A tryptophan on one of the target's strands is the landmark of this site, which also takes in other aromatic residues, the start of the chain and a loop bearing a glutamate. The target is an (S)-ureidoglycine aminohydrolase cupin domain-containing protein from Actinomycetota, possibly just one domain of it, and the binder is a 113-residue nanobody. Every structure and binding outcome here comes from prediction, and none has been measured.

Target sequence: MQTSGYTMWSGENSSEAGIWECTAGPSYWSLEQNEFVHILSGSMTVTPDDGDSFFAGPGVTFLVPVGWKGTWDIHETLRKLYVLF

Starting nanobody: EVQLVESGGGVVQPGGSLRLSCVASRIIFILRMMAWYRQTPGNQRDWLATIIGLRARNYADSVKGRFTVSRDNAKNTVYLQMNSLRPEDTALYYCRDDELGYWGQGTLVTVSS

A model of the two together, with the target as the first chain:
Amino acid sequence: MQTSGYTMWSGENSSEAGIWECTAGPSYWSLEQNEFVHILSGSMTVTPDDGDSFFAGPGVTFLVPVGWKGTWDIHETLRKLYVLF
Amino acid sequence: EVQLVESGGGVVQPGGSLRLSCVASRIIFILRMMAWYRQTPGNQRDWLATIIGLRARNYADSVKGRFTVSRDNAKNTVYLQMNSLRPEDTALYYCRDDELGYWGQGTLVTVSS
Repeated sequence: MQTSGYTMWSGENSSEAGIWECTAGPSYWSLEQNEFVHILSGSMTVTPDDGDSFFAGPGVTFLVPVGWKGTWDIHETLRKLYVLF
Repeated sequence: EVQLVESGGGVVQPGGSLRLSCVASRIIFILRMMAWYRQTPGNQRDWLATIIGLRARNYADSVKGRFTVSRDNAKNTVYLQMNSLRPEDTALYYCRDDELGYWGQGTLVTVSS
């Protein structure tokens, strides 16, 4: 797996917006900020530690609240637009 | 031009801990998306962890729960705290700037009894 990205904006209270890209494979996320996510390309299955899996492909938008933990299983190189706040 | 310098590698016994540092020596802008990789001889570099912003952290399954990525923006430094080290963690450890694609030169970690 490889990650890359570009920060478009940084604001106060450690908020930021950007583009993130990751090649196929599973990884574990731990968020101590809220994250708004919009999928630009690729696809994945998201499995929260305490909930049911859901699929995210291009055009899908979802919010990951602060304290969220879970697995992102990327099927095709994922590119997302995100906002951390 | 950005130079990334890793440090903190060394020889440690199984079950031990090390903290790696990655310092950016010349930065045009603040480090925001940083990653740690490791490499064993004859293999590709394996991704370990990424930090986006201050506290959005992502880990490979092989290291979750044992390794923690963090940053100190005042020092232009990213850290990898490695706990419960195992012989299979022996590798050359690299940091990478995910925005600019720069790699450090690596720091060697050896876990042996």

Residues are numbered sequentially along each chain, not by an antibody scheme. The landmark is target W29. The nanobody's CDR2 loop runs alongside it, while CDR1 and CDR3 meet the strand near the target's N-terminus. Each round tests a mutation of the nanobody against the current lead, the best design so far.

Round 1 tries I52T in CDR2, where the isoleucine nestles against target W20, W29 and Y82. What happens when a smaller, polar side chain faces those rings?

Result: The mutant is predicted to bind more weakly, and no reliable bound arrangement emerges. Threonine probably offers too little nonpolar surface to this aromatic patch.

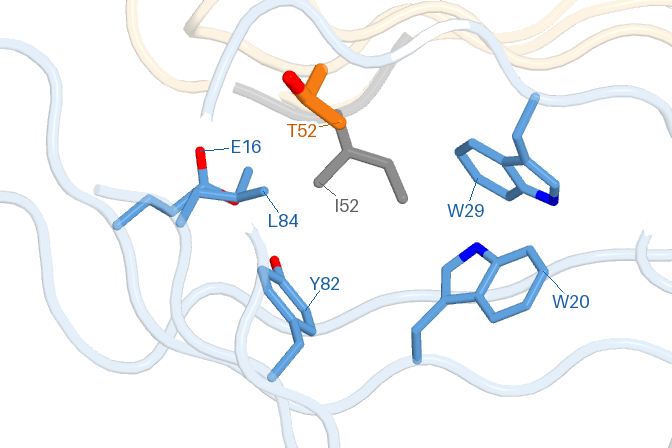
I52T near target W20, W29 and Y82, with the old side chain gray, the new one orange and target residues blue, as in all the close-ups. Dashes in these pictures mark polar contacts in a single prediction; the text follows the consensus of the predictions, so the two can differ.

Round 2 tests R55I, also in CDR2. The arginine leans on target E32, and their backbones share a hydrogen bond. Can a branched hydrophobic residue do that job?

Result: Predicted binding is weaker, with no trustworthy placement of the nanobody. Isoleucine branches close to the backbone, which may hamper the fit against the target's loop.

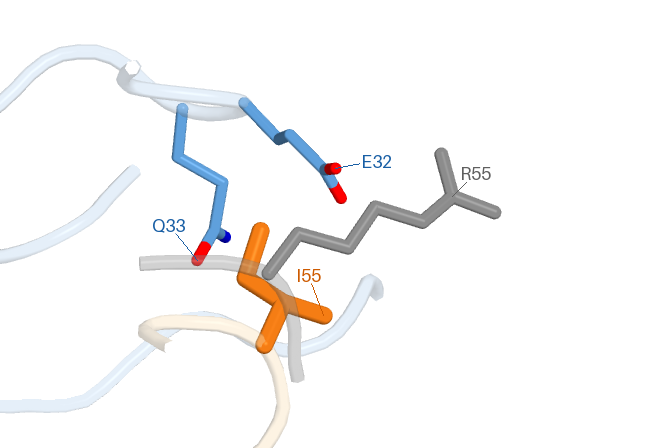
R55I beside target E32 and Q33.

Round 3 brings G53R. This CDR2 glycine only grazes target E16 and L84. How does an arginine fare near that glutamate?

Result: The variant is predicted to bind more weakly, and its position on the target is uncertain. A salt bridge is conceivable, but the loop may need glycine's small size or flexibility.

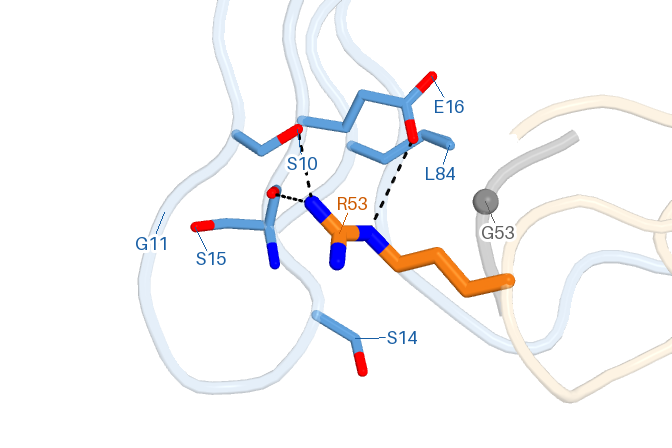
G53R with target S14, E16 and L84.

Round 4 makes N58A in CDR2. The asparagine hydrogen-bonds to target S27 and rests against W29. What follows from trimming it to a methyl group?

Result: This design is predicted to bind much more tightly and becomes the current lead. Alanine still touches W29, although the bond to S27 is gone, as is one between binder R32 and target S10. A small nonpolar group may suit the tryptophan better than an amide that has to shed its water.

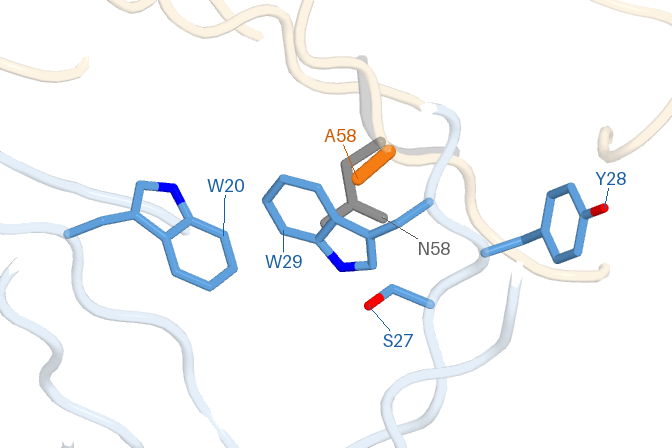
N58A next to target S27, Y28 and W29.

Round 5, now with A58 in place, tries D98Y in CDR3. The aspartate hydrogen-bonds to target T3, lies against T3 and S4, and pairs its backbone with G5. How does an aromatic ring do here?

Result: Far weaker binding is predicted, without a dependable model of the complex. Tyrosine is probably too bulky to reproduce the aspartate's close polar fit.

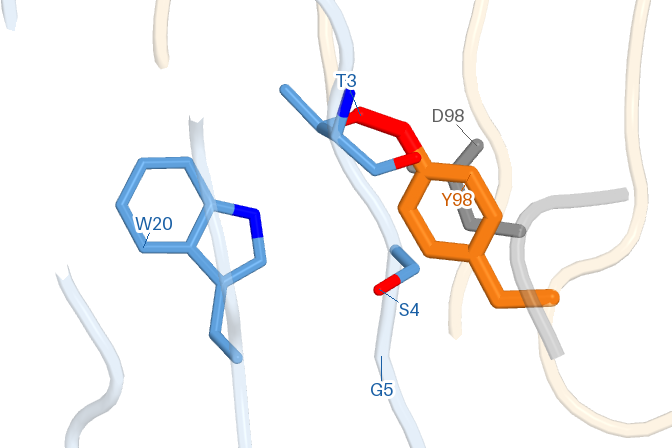
D98Y with target T3, S4 and G5.

Round 6 tests A58P, replacing the alanine that touches target W29. Is proline's nonpolar ring a match for the tryptophan?

Result: The mutant is predicted to bind much more weakly and finds no convincing pose. Binder R57 and Y59, on either side, form backbone hydrogen bonds with target S30 and Y28, and proline likely distorts this strand-like pairing.

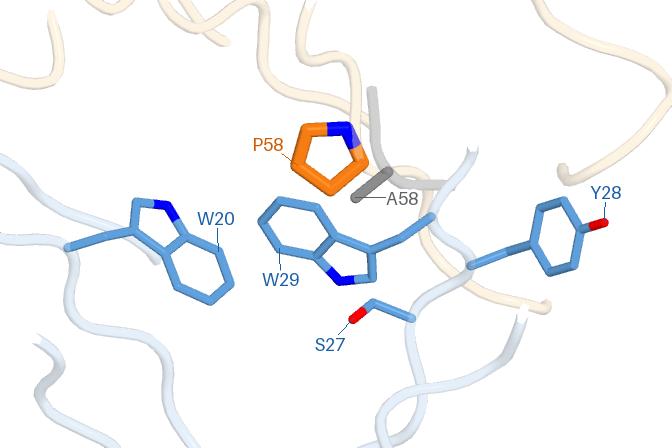
A58P near target Y28 and W29.

Round 7 tries A35L at the end of CDR1, where alanine just brushes target T3. What does a longer side chain do with that light contact?

Result: Predicted binding is far weaker, and the docking is unreliable. Leucine may crowd the place where T3 meets the nanobody.

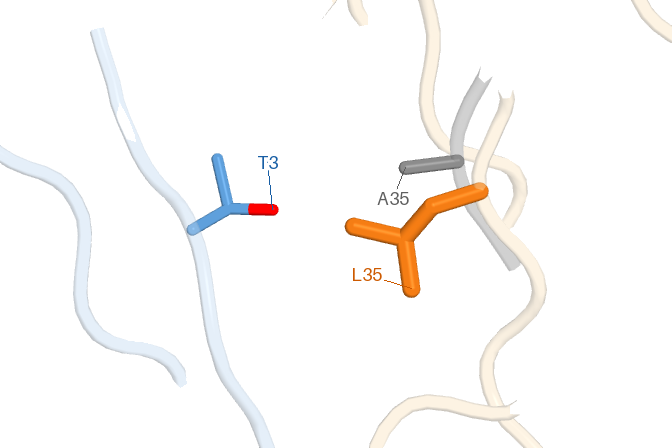
A35L beside target T3.

Round 8 tests D98S, again changing the aspartate that meets target T3, S4 and G5. Can a small hydroxyl stand in for the carboxylate?

Result: The design is predicted to bind much more weakly, with no credible bound structure. Since serine and tyrosine both do poorly, bulk cannot be the whole explanation, and aspartate's charge or hydrogen-bonding geometry probably matters.

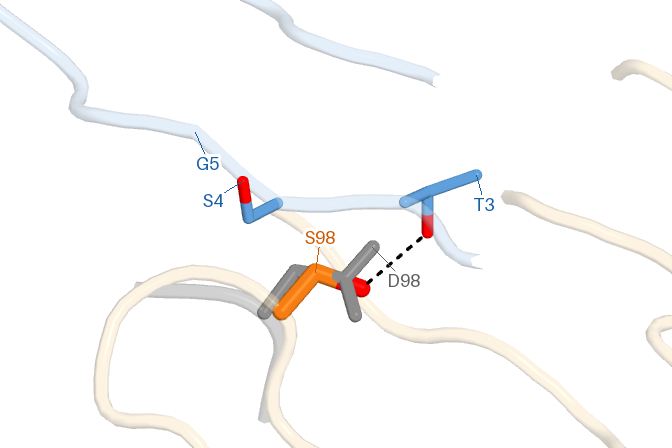
D98S with target T3, S4 and G5.

Round 9 makes R32Q in CDR1. In the current lead this arginine lies against target T7. Does its positive charge matter?

Result: Predicted binding is about the same, so the lead keeps R32. Glutamine makes only glancing contact with target T7, S10 and E16, suggesting that little depends on this charge.

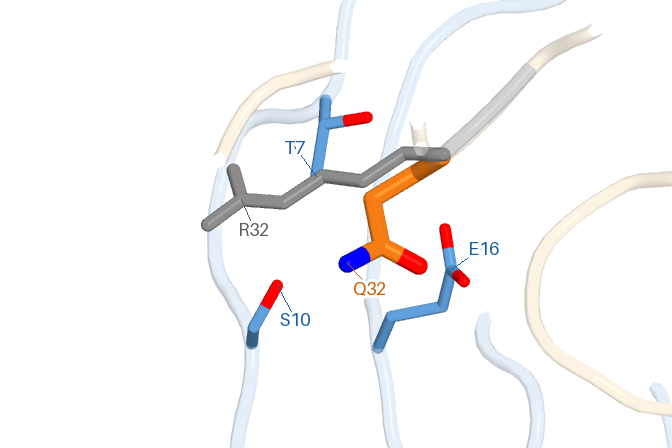
R32Q near target T7, S10 and E16.

Round 10 tries M33I in CDR1, where methionine contacts target G5, Y6 and Y82. What comes of exchanging a flexible hydrophobic residue for a branched one?

Result: The variant is predicted to bind about as tightly, and M33 stays. Isoleucine keeps G5 and trades the tyrosines for W20, while binder R32 regains its bond to target S10. One set of nonpolar contacts seems to substitute for the other.

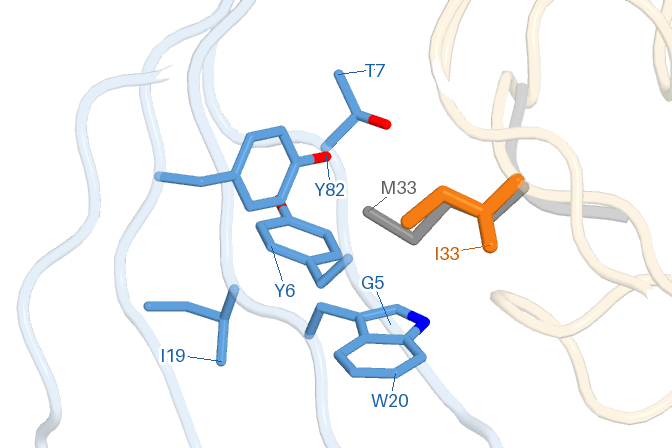
M33I among target G5, Y6, W20 and Y82.

Round 11 tests R55G. The arginine now rests on target E32 and Q33 and has a backbone hydrogen bond to E32. What happens with no side chain at all?

Result: Much tighter binding is predicted, and G55 joins A58 in the current lead. Glycine's backbone bonds to both E32 and Q33. Binder I52 now reaches target L84, A56 reaches W29 and R32 bonds to S10, though binder T50 loses its bond to T3. Glycine probably lets CDR2 settle closer to the target, which would also explain why isoleucine is no help in round 2.

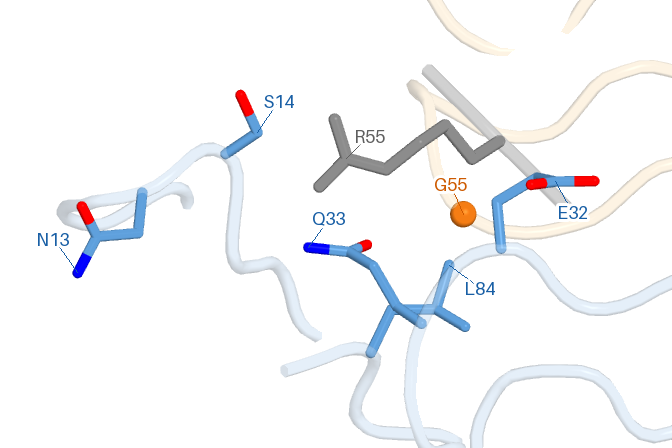
R55G with target E32, Q33 and L84.

Round 12 makes R57K in CDR2. The arginine's steady contact in this lead is a backbone hydrogen bond with target S30. How does the other long basic residue compare?

Result: Predicted binding is essentially unchanged, and R57 remains. Lysine preserves the backbone bond and meets target E32 in a salt bridge, while binder D61 loses touch with target P26. A salt bridge that is likely exposed to water may be worth little.

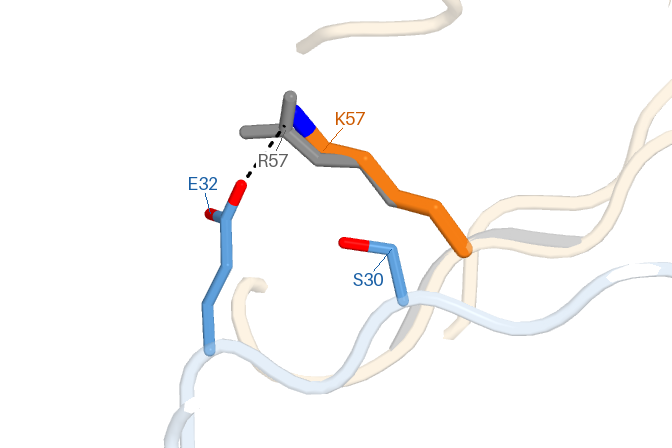
R57K beside target S30 and E32.

Round 13 tries L100R, at a CDR3 position with no lasting contact to the target. Does adding a charge there have any effect?

Result: The mutant is predicted to bind much as the lead does and is not carried forward. Arginine also makes no steady contact, so the position appears to lie outside the interface.

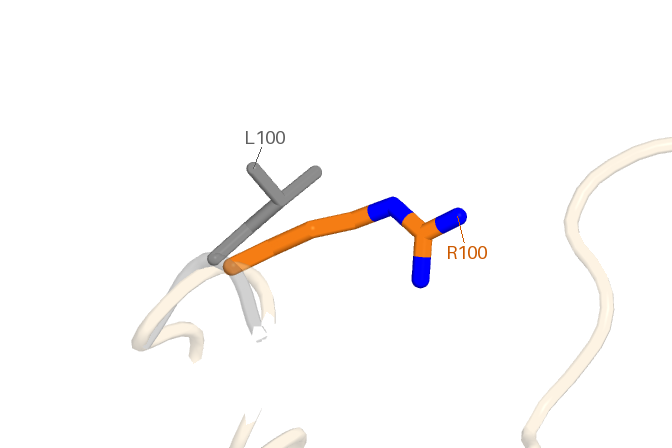
L100R, with no target residue close enough to be drawn.

Round 14 tests A58S on the alanine facing target W29. What difference does a hydroxyl make?

Result: The design is predicted to bind more weakly. Serine still touches W29, so the contacts alone do not explain the loss. Together with asparagine, it suggests that polar groups are less welcome beside this ring.

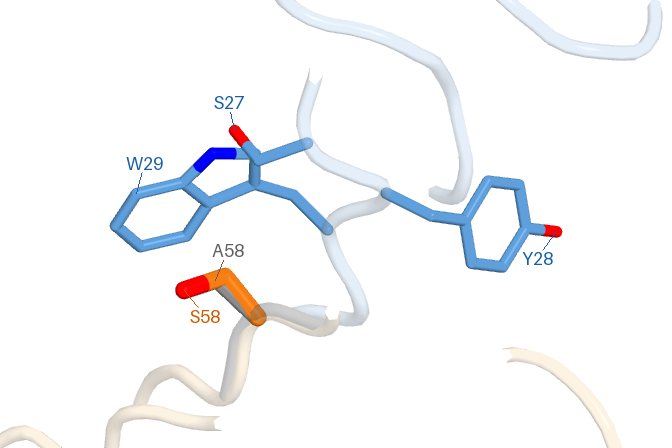
A58S near target S27 and W29.

Round 15 tries A35L on the lead that now carries G55. The alanine still barely meets target T3. How does leucine fare in this setting?

Result: Once more, far weaker binding is predicted. Leucine only skims T3, and binder Y37 and R96 lose their hydrogen bonds to its backbone. Binder I52 also leaves target W20, although M33 gains W20 and D98 bonds to the backbone of S4. The extra bulk seems to push the target's N-terminal strand out of place.

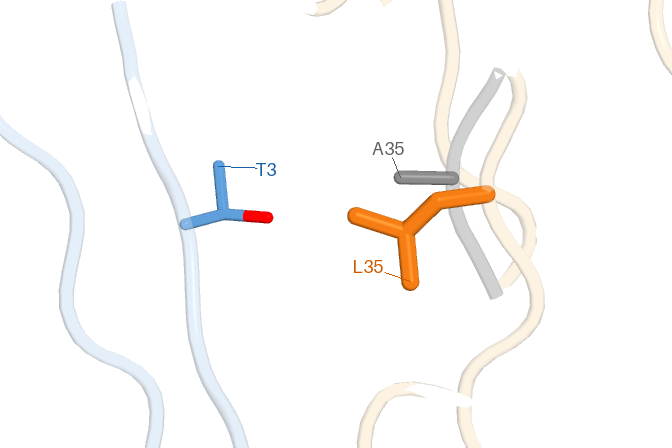
A35L next to target T3.

Round 16 makes I52Q. The isoleucine now contacts target W20, W29, Y82 and L84. Can a longer polar side chain cover that surface?

Result: The variant is predicted to bind much more weakly. Glutamine retains the tryptophans but loses Y82 and L84. Binder R32 drops its bond to target S10, and Y37 picks up Q2. As with threonine, a polar group appears ill suited to this hydrophobic patch.

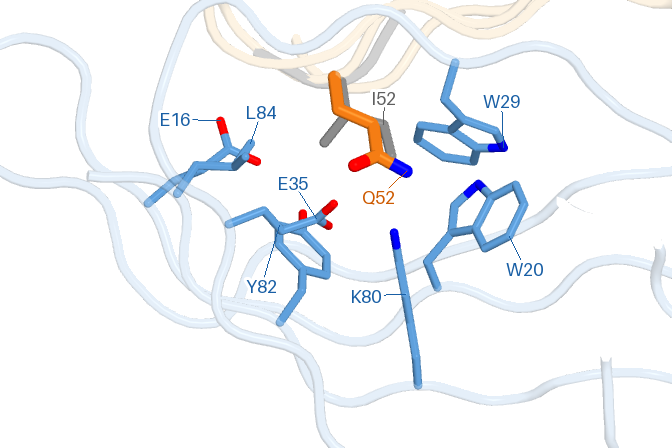
I52Q among target W20, W29, Y82 and L84.

Round 17 tests G55P, replacing the glycine whose backbone bonds to target E32 and Q33. What does stiffening the loop do?

Result: Predicted binding is far weaker. Proline lies against E32 and keeps that backbone bond but loses the one to Q33. Binder L54 bonds to Q33 instead and Y37 touches Q2, while I52 comes away from W29. The rigid ring probably shifts CDR2 from its close fit.

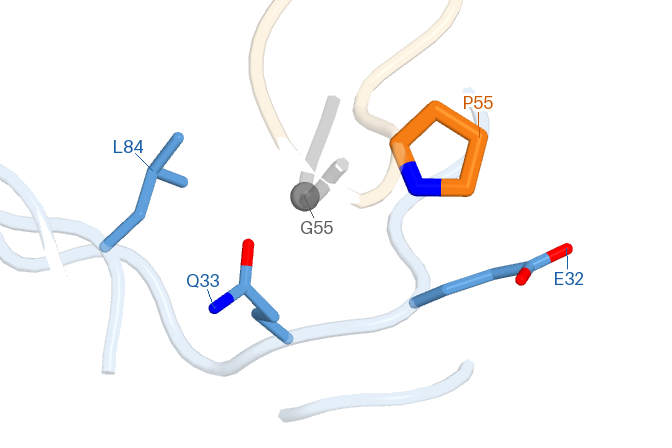
G55P with target E32, Q33 and L84.

Round 18 tries G55I on that same glycine, bonded to target E32 and Q33. How does hydrophobic contact compare with those backbone bonds?

Result: The mutant is predicted to bind much more weakly. Isoleucine touches both residues but bonds only to E32. Binder T50 regains its bond to target T3 and Y37 meets Q2, yet I52 loses L84 and A56 loses W29. Much of the rearrangement in round 11 is reversed, which suggests that a side chain here holds the loop away.

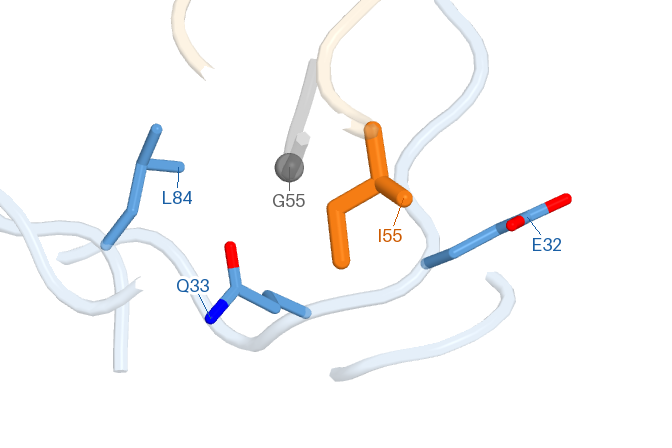
G55I beside target E32, Q33 and L84.

The best design overall carries N58A and R55G. It has a confidently modelled interface and is predicted to bind much more tightly than the starting nanobody.

Final nanobody: EVQLVESGGGVVQPGGSLRLSCVASRIIFILRMMAWYRQTPGNQRDWLATIIGLGARAYADSVKGRFTVSRDNAKNTVYLQMNSLRPEDTALYYCRDDELGYWGQGTLVTVSS

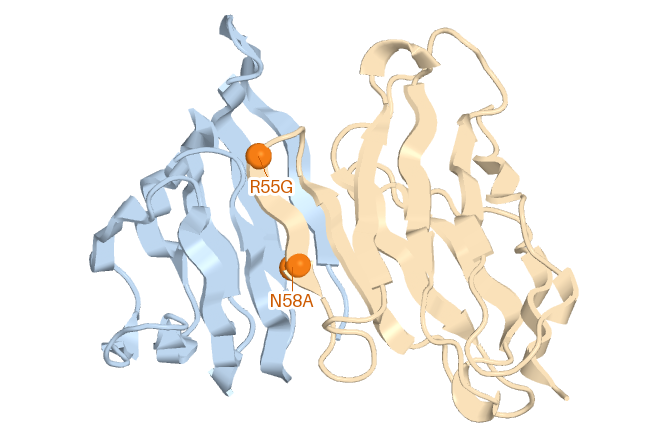
The whole final complex, with the target pale blue, the binder pale orange and the side chains that differ from the start as orange spheres.

The predictions favor a binder whose CDR2 backbone lies close along the target, with positions 55, 57 and 59 hydrogen-bonded to target E32 and Q33, S30, and Y28 respectively. They favor glycine at 55 and 53, a small nonpolar alanine at 58 against target W29, and hydrophobic isoleucine at 52 against W20, W29, Y82 and L84. At the target's N-terminal strand, they favor aspartate at 98 and a small residue at 35, leaving target T3 free to bond with binder Y37, R96 and D98.

Binder positions 32, 33, 57 and 100 tolerate the substitutions tried, with no predicted gain. The changes to avoid are polar side chains at 52 or 58, proline at 55 or 58, added bulk at 35, 53 or 55, and loss of the aspartate at 98.